# Lab notebook: a nanobody against ribosomal protein uL29

The target is the large ribosomal subunit protein uL29 from Ignavibacteria, a small protein (possibly one domain of it here) that sits in the large subunit of the ribosome.

Target sequence: MKMKEIKELTTEELKTALVENYEALTNLKFRNALKQEANPASIRNTRKTIARLLTVQKEREIKTQNN

The starting binder is a nanobody, a single antibody domain whose three variable loops (CDR1, CDR2 and CDR3) do most of the contacting.

Starting design: DVQLQESGGGLVQAGGSLRLSCAASGSLSSFIAVGWWRQAPGKEREFVARIFRSGKTFLADSVKGRFTISIDSAENTLALQMNRLKPEDTAVYYCFASDDDEYWGQGTQVTVSS

In silico complex, binder last:
């Protein structure tokens, strides 16, 4: 998910997307360790998506605290 | 490369119903989320509905209670059931799929006459 899409998510959608991406990352790491899927770019890209989701979540938490 | 193809658009009178379908060249279950956006003439593209891989669904406030999003895993199709259509629902409806990138269909026209 790119930042433009992530910024359009509601707060509930953002929480859901985090759970979904953490589960996806766990499955990718498990498959990579068993050599069933040799695609380290997928792991890196999923980590980037999680980082973007966390950034937007933190921005919204800061905005809520200031209100 | 992922290909998405919408179908089911058309002309319908206000209060009527339409069912949009989106076929994908790859498994829809491989994406984090799939959904629908729409664009009316002279407006920016607007979110309509999203379904996550877990099955959790989210709809825009303007369509809640009227639209339903679903996935048919056996057919590998994404569906949007649109009920009680209003003239303001007139737009080109785009299927989208999201993983670490975004994929869009070409769109299908929905026109709701008053």
């Amino acid at each position: 998910m790119k930042m433009k899409e992530i910024k359009e998510l509601t707060t509930e959608e953002l929480k859901t997307a985090l759970v979904e991406n953490y589960e996806a990352l766990t499955n990718l790491k498990f498959r990579n360790a068993l050599k069933q899927e040799a695609n380290p770019a997928s792991i890196r890209n999923t980590r980037k998506t999680i980082a973007r989701l966390l950034t937007v979540q933190k921005e919204r938490e800061i905005k809520t605290q200031n209100n | 490369d992922v290909q998405l193809q919408e179908s089911g658009g058309g002309l319908v009178q206000a209060g009527g119903s339409l069912r949009l379908s989106c076929a994908a060249s790859g498994s829809l279950s491989s994406f984090i989320a799939v959904g629908w956006w729409r664009q009316a003439p002279g407006k920016e593209r607007e979110f309509v509905a999203r379904i996550f891989r877990s099955g959790k669904t989210f709809l825009a406030d303007s369509v809640k209670g009227r639209f339903t999003i679903s996935i048919d895993s056996a057919e590998n199709t994404l569906a949007l059931q649109m009920n009680r259509l209003k003239p303001e629902d007139t737009a080109v409806y785009y299927c989208f799929a999201s993983d670490d990138d975004e994929y869009w269909g070409q769109g299908t026209q929905v026109t709701v006459s008053s």

Both chains are numbered sequentially, so binder positions do not follow an antibody numbering scheme. Every structure and every effect on binding below is a presumably reasonable estimate from a structure prediction model, not a measurement.

The modelled site is mostly helical and strongly acidic. Target residues E5, E8, E12, E13, T16, A17, E20 and N21 offer carboxylates with a few small or polar surfaces between them. M1, K2 and L9 lie in loops, and N45 is on another helical stretch.

In the starting design, CDR2 covers the middle of this site. Binder F52 lies against E13, T16, A17 and E20, F58 against E12, E13 and T16, and K56 against T16. R50 pairs with E13, and S54 hydrogen-bonds to E20 through both its backbone and its side chain. In CDR3, S98 hydrogen-bonds to E5, D99 meets M1 backbone to backbone, D100 bonds to N45, and D101 pairs with K2. E102 sits near E5, negative facing negative. I32 of CDR1 rests on E20 and N21, and framework W37 on E8.

## Step 1: S98T

The first mutation is in CDR3 of the binder, where S98 hydrogen-bonds to target E5. Threonine keeps the hydroxyl and adds a methyl group.

The variant is predicted to bind more weakly, so S98 stays. The model gives no reliable placement for T98. Perhaps the extra bulk is awkward here, but the contacts do not settle it.

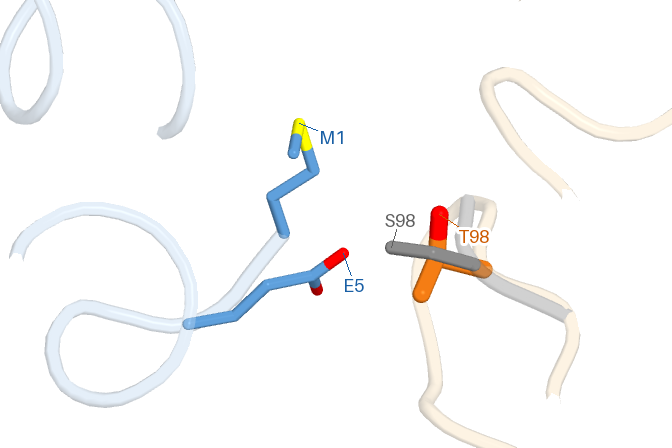
Close-up of S98T laid onto the earlier design's pose, with the old side chain in gray, the new one in orange and target residues M1 and E5 in blue. These views use one predicted model apiece and draw its polar contacts as dashes; the text follows the consensus of the predictions, so the two can differ.

## Step 2: F52L

F52, in CDR2, lays its ring across target residues E13, T16, A17 and E20. Leucine is still greasy, but smaller and not aromatic.

Computed binding goes down sharply, and the working design keeps F52. L52 has no dependable pose. A likely reason is the loss of the broad, flat surface that the ring offers.

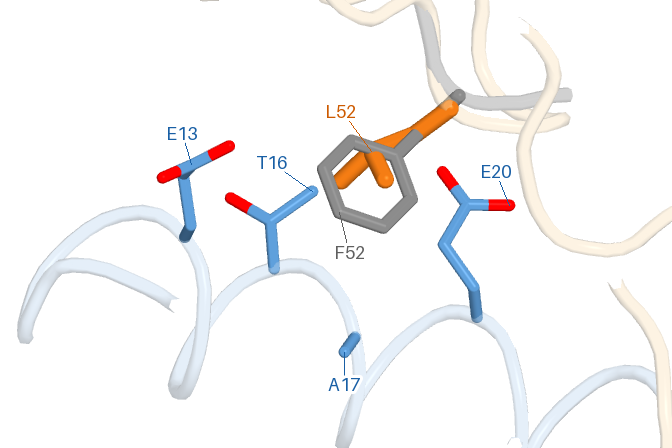
Close-up of F52L laid onto the earlier design's pose, with target residues E13, T16, A17 and E20.

## Step 3: F52W

The same CDR2 position now receives a larger aromatic. F52 still touches E13, T16, A17 and E20 before the change.

This mutation brings a clear predicted gain, and W52 enters the working design. W52 keeps all four of those contacts, reaches M1 as well, and forms a hydrogen bond to E13. The wider ring system and its polar NH probably both suit a surface where small residues sit among acids.

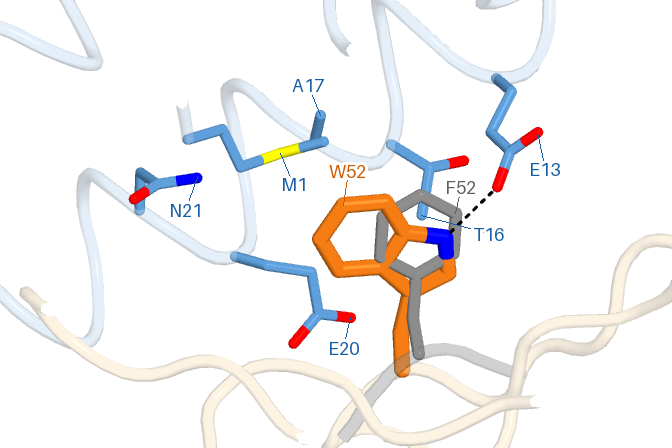
Close-up of F52W, with target residues M1, E13, T16, A17, E20 and N21.

## Step 4: E102S

E102, in CDR3, places a negative charge near target E5, also negative. Serine removes that charge.

The modelled interaction is essentially unchanged, and E102 stays. S102 makes only marginal contact with E5. Relieving a repulsion seems to be worth little when nothing attractive replaces it.

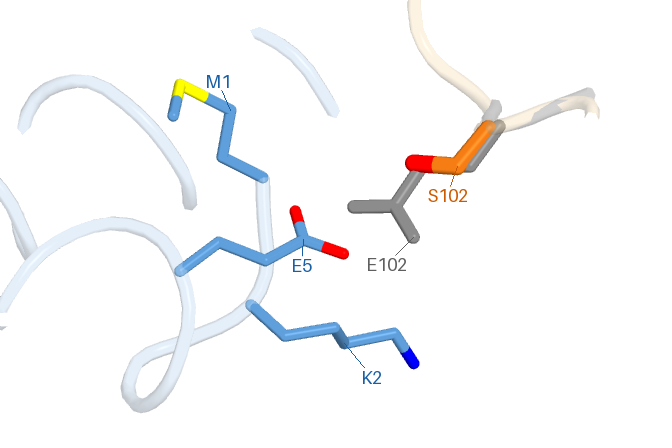
Close-up of E102S, with target residues M1, K2 and E5.

## Step 5: W52N

W52 covers M1, E13, T16, A17 and E20 and hydrogen-bonds to E13. Asparagine is polar and much smaller.

The mutation is predicted to be very harmful, and W52 remains. No credible position emerges for N52. Asparagine can hydrogen-bond, but it cannot replace the tryptophan's large surface, which probably explains the loss.

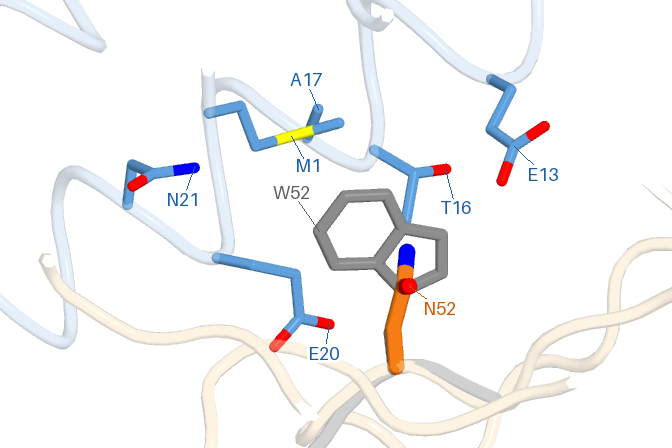
Close-up of W52N laid onto the earlier design's pose, with target residues M1, E13, T16, A17, E20 and N21.

## Step 6: R50P

R50, in CDR2, forms a salt bridge with target E13. Proline carries no charge and restricts the backbone.

The modelled interaction becomes much weaker, so R50 is kept. The pose of P50 is unreliable. Losing a positive charge beside an acid is a plausible cause, though proline's effect on the loop could contribute.

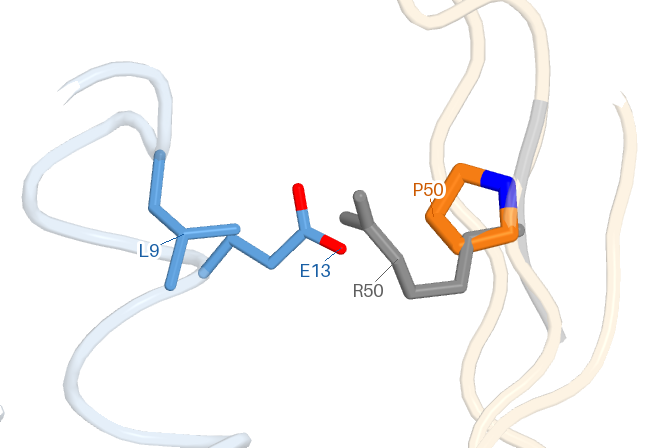
Close-up of R50P laid onto the earlier design's pose, with target residues L9 and E13.

## Step 7: W52F and E102N

Two mutations arrive together. W52 has its broad contact with M1, E13, T16, A17 and E20 and its hydrogen bond to E13, while E102 sits near the like-charged E5. W52F restores the starting residue, and E102N swaps a charge for a neutral polar group.

The pair is predicted to bind far more weakly, and neither change is kept. Neither new side chain is placed with confidence. W52F alone would simply recreate the starting design, which trails the working design by less than this. E102N, or its combination with F52, is therefore under suspicion, but the contacts show no mechanism.

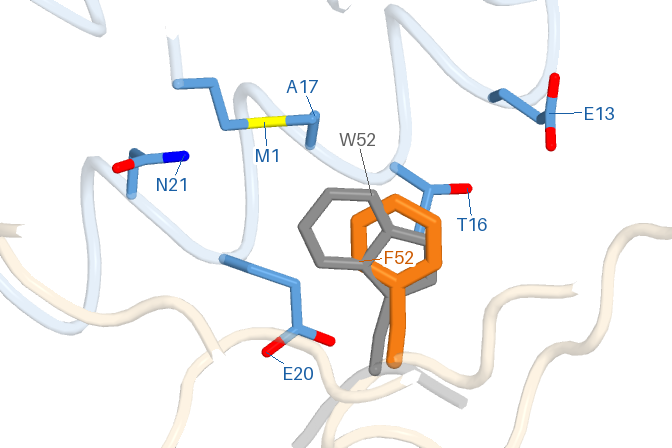
Close-up of W52F, with target residues M1, E13, T16, A17, E20 and N21.

## Step 8: F58P

F58, near the end of CDR2, rests on target residues E12, E13 and T16. Proline replaces its ring with a small, rigid one.

Computed binding falls steeply, and F58 stays. The model cannot settle P58 convincingly. The loss of aromatic contact is a probable reason.

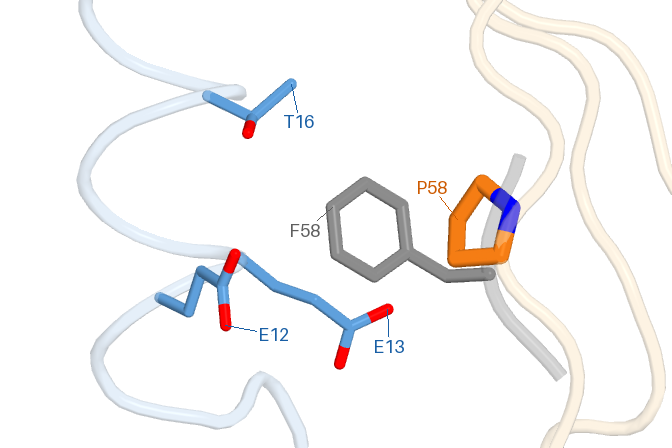
Close-up of F58P, with target residues E12, E13 and T16.

## Step 9: R50S and D100V

R50 pairs with E13. In the current pose, D100 of CDR3 hydrogen-bonds to and rests on target S42, rather than N45 as at the start. The mutations replace both charged side chains, one with a small polar residue and one with a greasy one.

The result is a large predicted loss, and both originals remain. Neither S50 nor V100 has a trustworthy pose. The loss of the R50 charge fits the outcome, but the pair cannot show how much each mutation contributes.

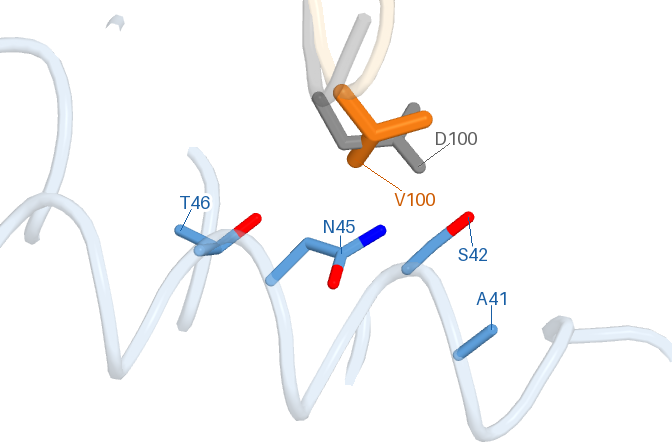
Close-up of D100V laid onto the earlier design's pose, with target residues A41, S42, N45 and T46.

## Step 10: D100I

D100 is now changed alone, from its hydrogen bond and contact with S42 to a bulky, greasy isoleucine.

The variant is predicted to bind more weakly, and D100 stays. I100 does touch both S42 and N45, but the hydrogen bond is gone, and binder I32 loses its contact with E20. Greasy contact with these polar residues probably does not repay the lost polar bond.

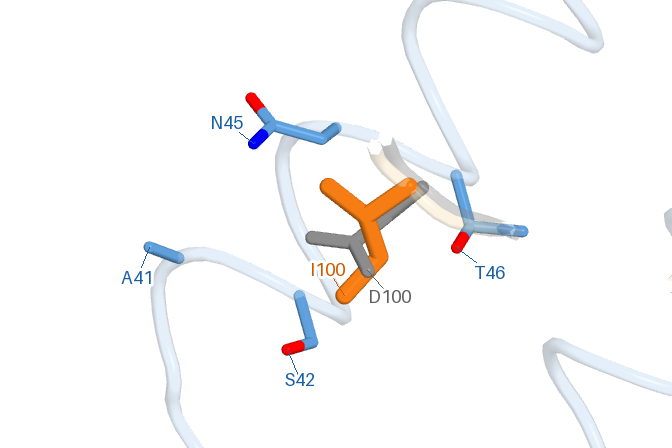
Close-up of D100I, with target residues A41, S42, N45 and T46.

## Step 11: F58R

F58 again starts from its contacts with E12, E13 and T16. Arginine exchanges the ring for a long, positively charged chain.

The change is predicted to be roughly neutral, so it is not carried forward. R58 forms a salt bridge with E13, hydrogen-bonds to the backbone of E8, and touches T10. Binder R53 also gains a salt bridge with E20. In exchange, W52 loses its contact with E20, S54 its side-chain hydrogen bond to E20, and K56 its contact with T16. The new charge pairing appears to offset those losses.

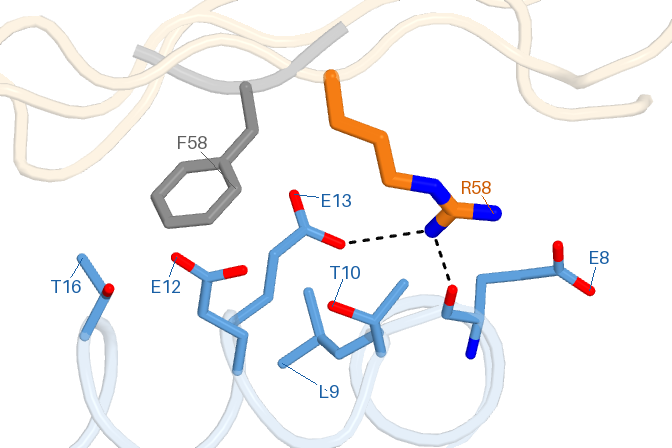
Close-up of F58R, with target residues E8, L9, T10, E12, E13 and T16.

## Step 12: F58D and D100R

This step places a negative charge at position 58, where F58 touches E12, E13 and T16. It also reverses the charge of D100, which bonds to S42.

The pair is predicted to be strongly harmful, and the working design is unchanged. Neither new residue is modelled reliably. An aspartate facing E12 and E13 should be repelled, but the share owed to D100R remains unknown.

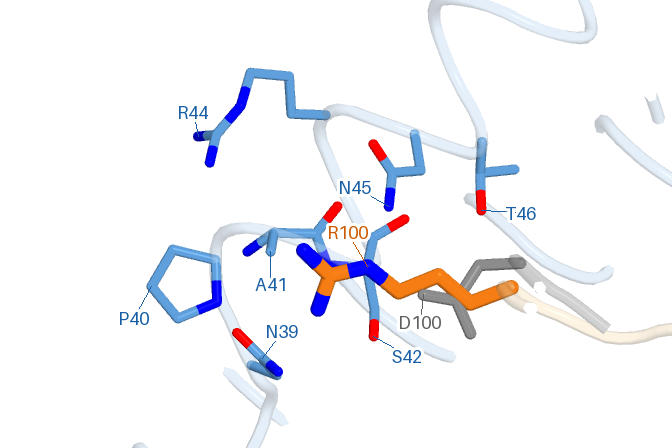
Close-up of D100R laid onto the earlier design's pose, with target residues N39, P40, A41, S42, R44, N45 and T46.

## Step 13: W52Y and F58Y

Both large CDR2 aromatics become tyrosine. W52 spans M1, E13, T16, A17 and E20 and bonds to E13; F58 covers E12, E13 and T16.

A severe predicted loss follows, and both mutations are dropped. Neither tyrosine has a firm pose. Aromatic character alone is evidently not enough for this pair, but the contacts do not reveal which tyrosine matters more.

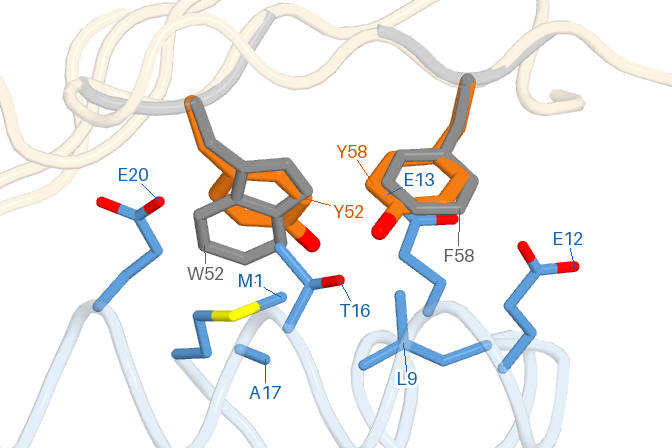
Close-up of W52Y and F58Y laid onto the earlier design's pose, with target residues M1, L9, E12, E13, T16, A17 and E20.

## Step 14: S98Y

In the working design, S98 has only a marginal contact with M1. Tyrosine brings a large ring and keeps a hydroxyl.

The modelled interaction gets plainly stronger, and Y98 joins W52 in the working design. Y98 lies against M1 and N21 and hydrogen-bonds to N21 and T49. Its longer reach probably lets it use polar residues that serine leaves alone.

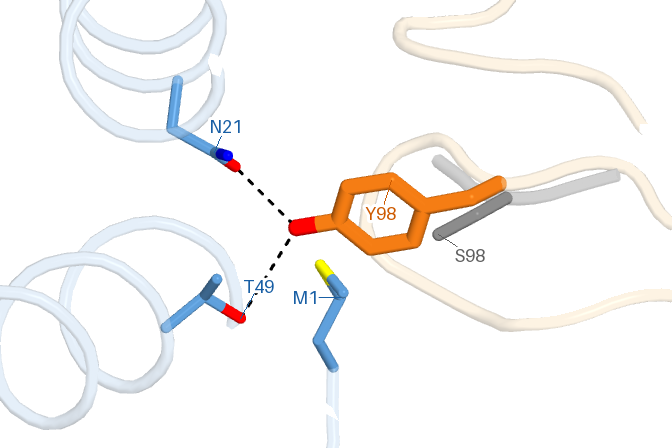
Close-up of S98Y, with target residues M1, N21 and T49.

## Step 15: W52T

With Y98 in place, W52 touches E13, T16, A17 and E20 and still hydrogen-bonds to E13. Threonine is small and polar.

Predicted binding drops heavily, and W52 stays. T52 cannot be placed with confidence. As with the other small residues tried here, too little surface is the likely problem.

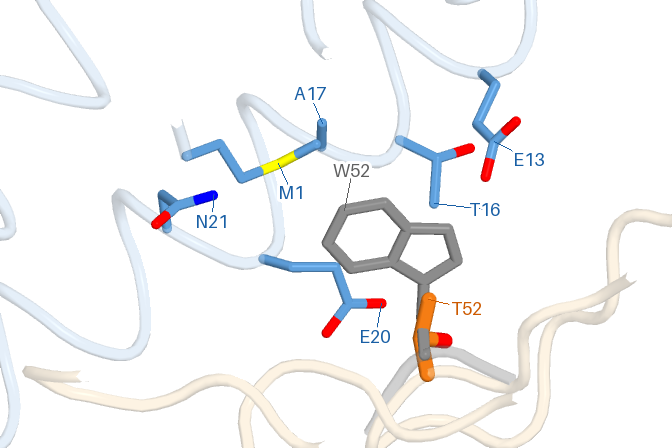
Close-up of W52T laid onto the earlier design's pose, with target residues M1, E13, T16, A17, E20 and N21.

## Step 16: F58E

F58 rests on E12, E13 and T16. Glutamate puts a negative charge there, this time as a single mutation.

The variant is predicted to bind far more weakly, and F58 is retained. E58 has no dependable pose. Repulsion from E12 and E13, together with the lost ring, offers a simple explanation.

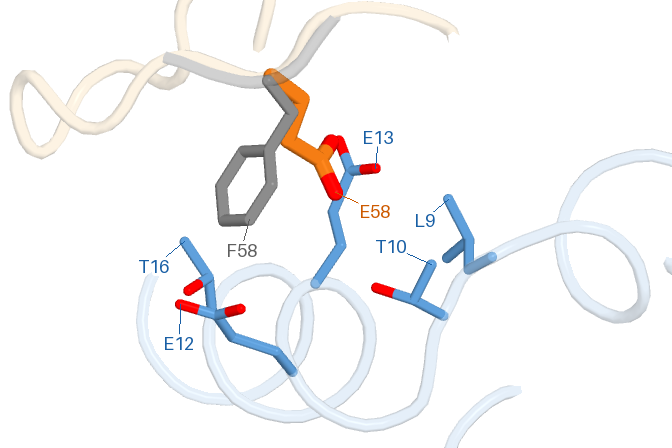
Close-up of F58E laid onto the earlier design's pose, with target residues L9, T10, E12, E13 and T16.

## Step 17: Y98T and E102R

Y98 contacts M1 and N21 and hydrogen-bonds to N21 and T49. E102 still faces E5 with like charge. The mutations shrink the first side chain and reverse the charge of the second.

Computed binding goes up by a large margin, and both mutations enter the working design. R102 forms salt bridges with E5 and E8, and T98 touches M1 and E5 and hydrogen-bonds to E5. The whole pose shifts: W37 contacts E8, R50 rests on E13 and W52 returns to M1, while I32 loses A24, E44 loses its salt bridge with K4, and D100 loses its bond to S42. Swapping repulsion for attraction is a likely contributor, but the gain belongs to the pair.

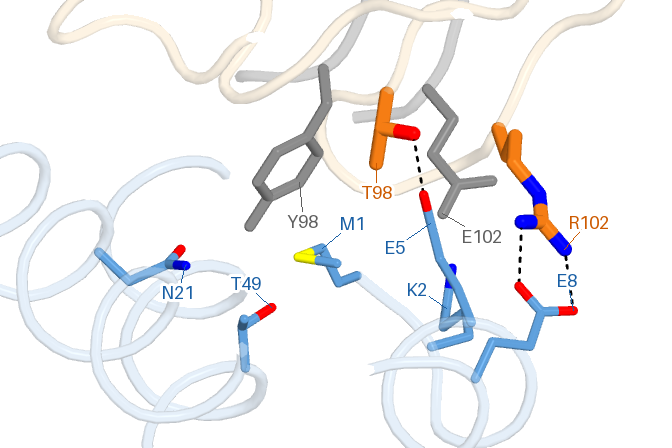
Close-up of Y98T and E102R, with target residues M1, K2, E5, E8, N21 and T49.

## Step 18: S54N and F58N

S54 hydrogen-bonds to E20 through its backbone and its side chain, and F58 covers E12, E13 and T16. Both become asparagine.

The pair is predicted to be very damaging, and neither mutation is kept. Both asparagines lack a reliable pose. Losing the F58 ring fits the result, but S54N cannot be judged separately.

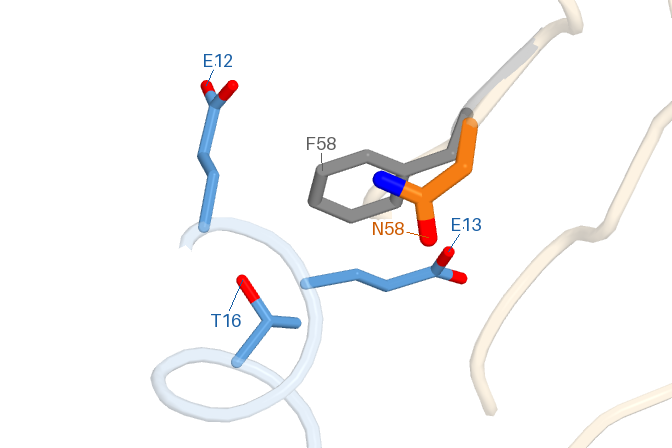
Close-up of F58N laid onto the earlier design's pose, with target residues E12, E13 and T16.

## The final design

The best design is the one from step 17. It differs from the start by F52W, S98T and E102R, and is predicted to bind far more tightly.

Final design: DVQLQESGGGLVQAGGSLRLSCAASGSLSSFIAVGWWRQAPGKEREFVARIWRSGKTFLADSVKGRFTISIDSAENTLALQMNRLKPEDTAVYYCFATDDDRYWGQGTQVTVSS

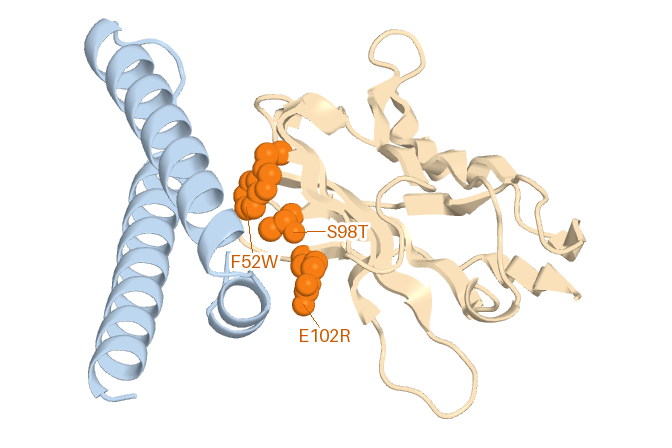
The whole final complex, with the target in pale blue, the binder in pale orange and the side chains that differ from the start as orange spheres.

## What this target wants from a binder

The predictions favor a broad aromatic center ringed by well-placed charges. At position 52, tryptophan does best, covering M1, L9, E13, T16, A17 and E20 while bonding to E13. Phenylalanine is a weaker second, and leucine, asparagine and threonine all fare badly.

Position 58 favors phenylalanine over E12, E13 and T16. Arginine is tolerated, apparently by pairing with E13, while proline and glutamate are strongly disfavored. Aspartate, tyrosine and asparagine failed only alongside other mutations, so their verdicts are less certain.

The acidic helix rewards positive charge. R50 pairs with E13, and its loss to proline is costly. R102 pairs with E5 and E8; neutral serine there gained nothing, so attraction seems to matter more than mere relief from repulsion.

Position 98 depends on its surroundings. Threonine is unfavorable beside E102 in the starting design, yet it is part of the best design beside R102, and tyrosine also helped before that change. A residue is best judged with its neighbors.

Negative charge suits the edge near K2, where D100 and D101 both form salt bridges in the final model. Isoleucine at position 100 was unfavorable even before that arrangement appeared. S54, with its bonds to E20, is worth keeping, though no mutation tested it alone. The things to avoid are acids facing E12 and E13, and small side chains where the broad ring at position 52 belongs.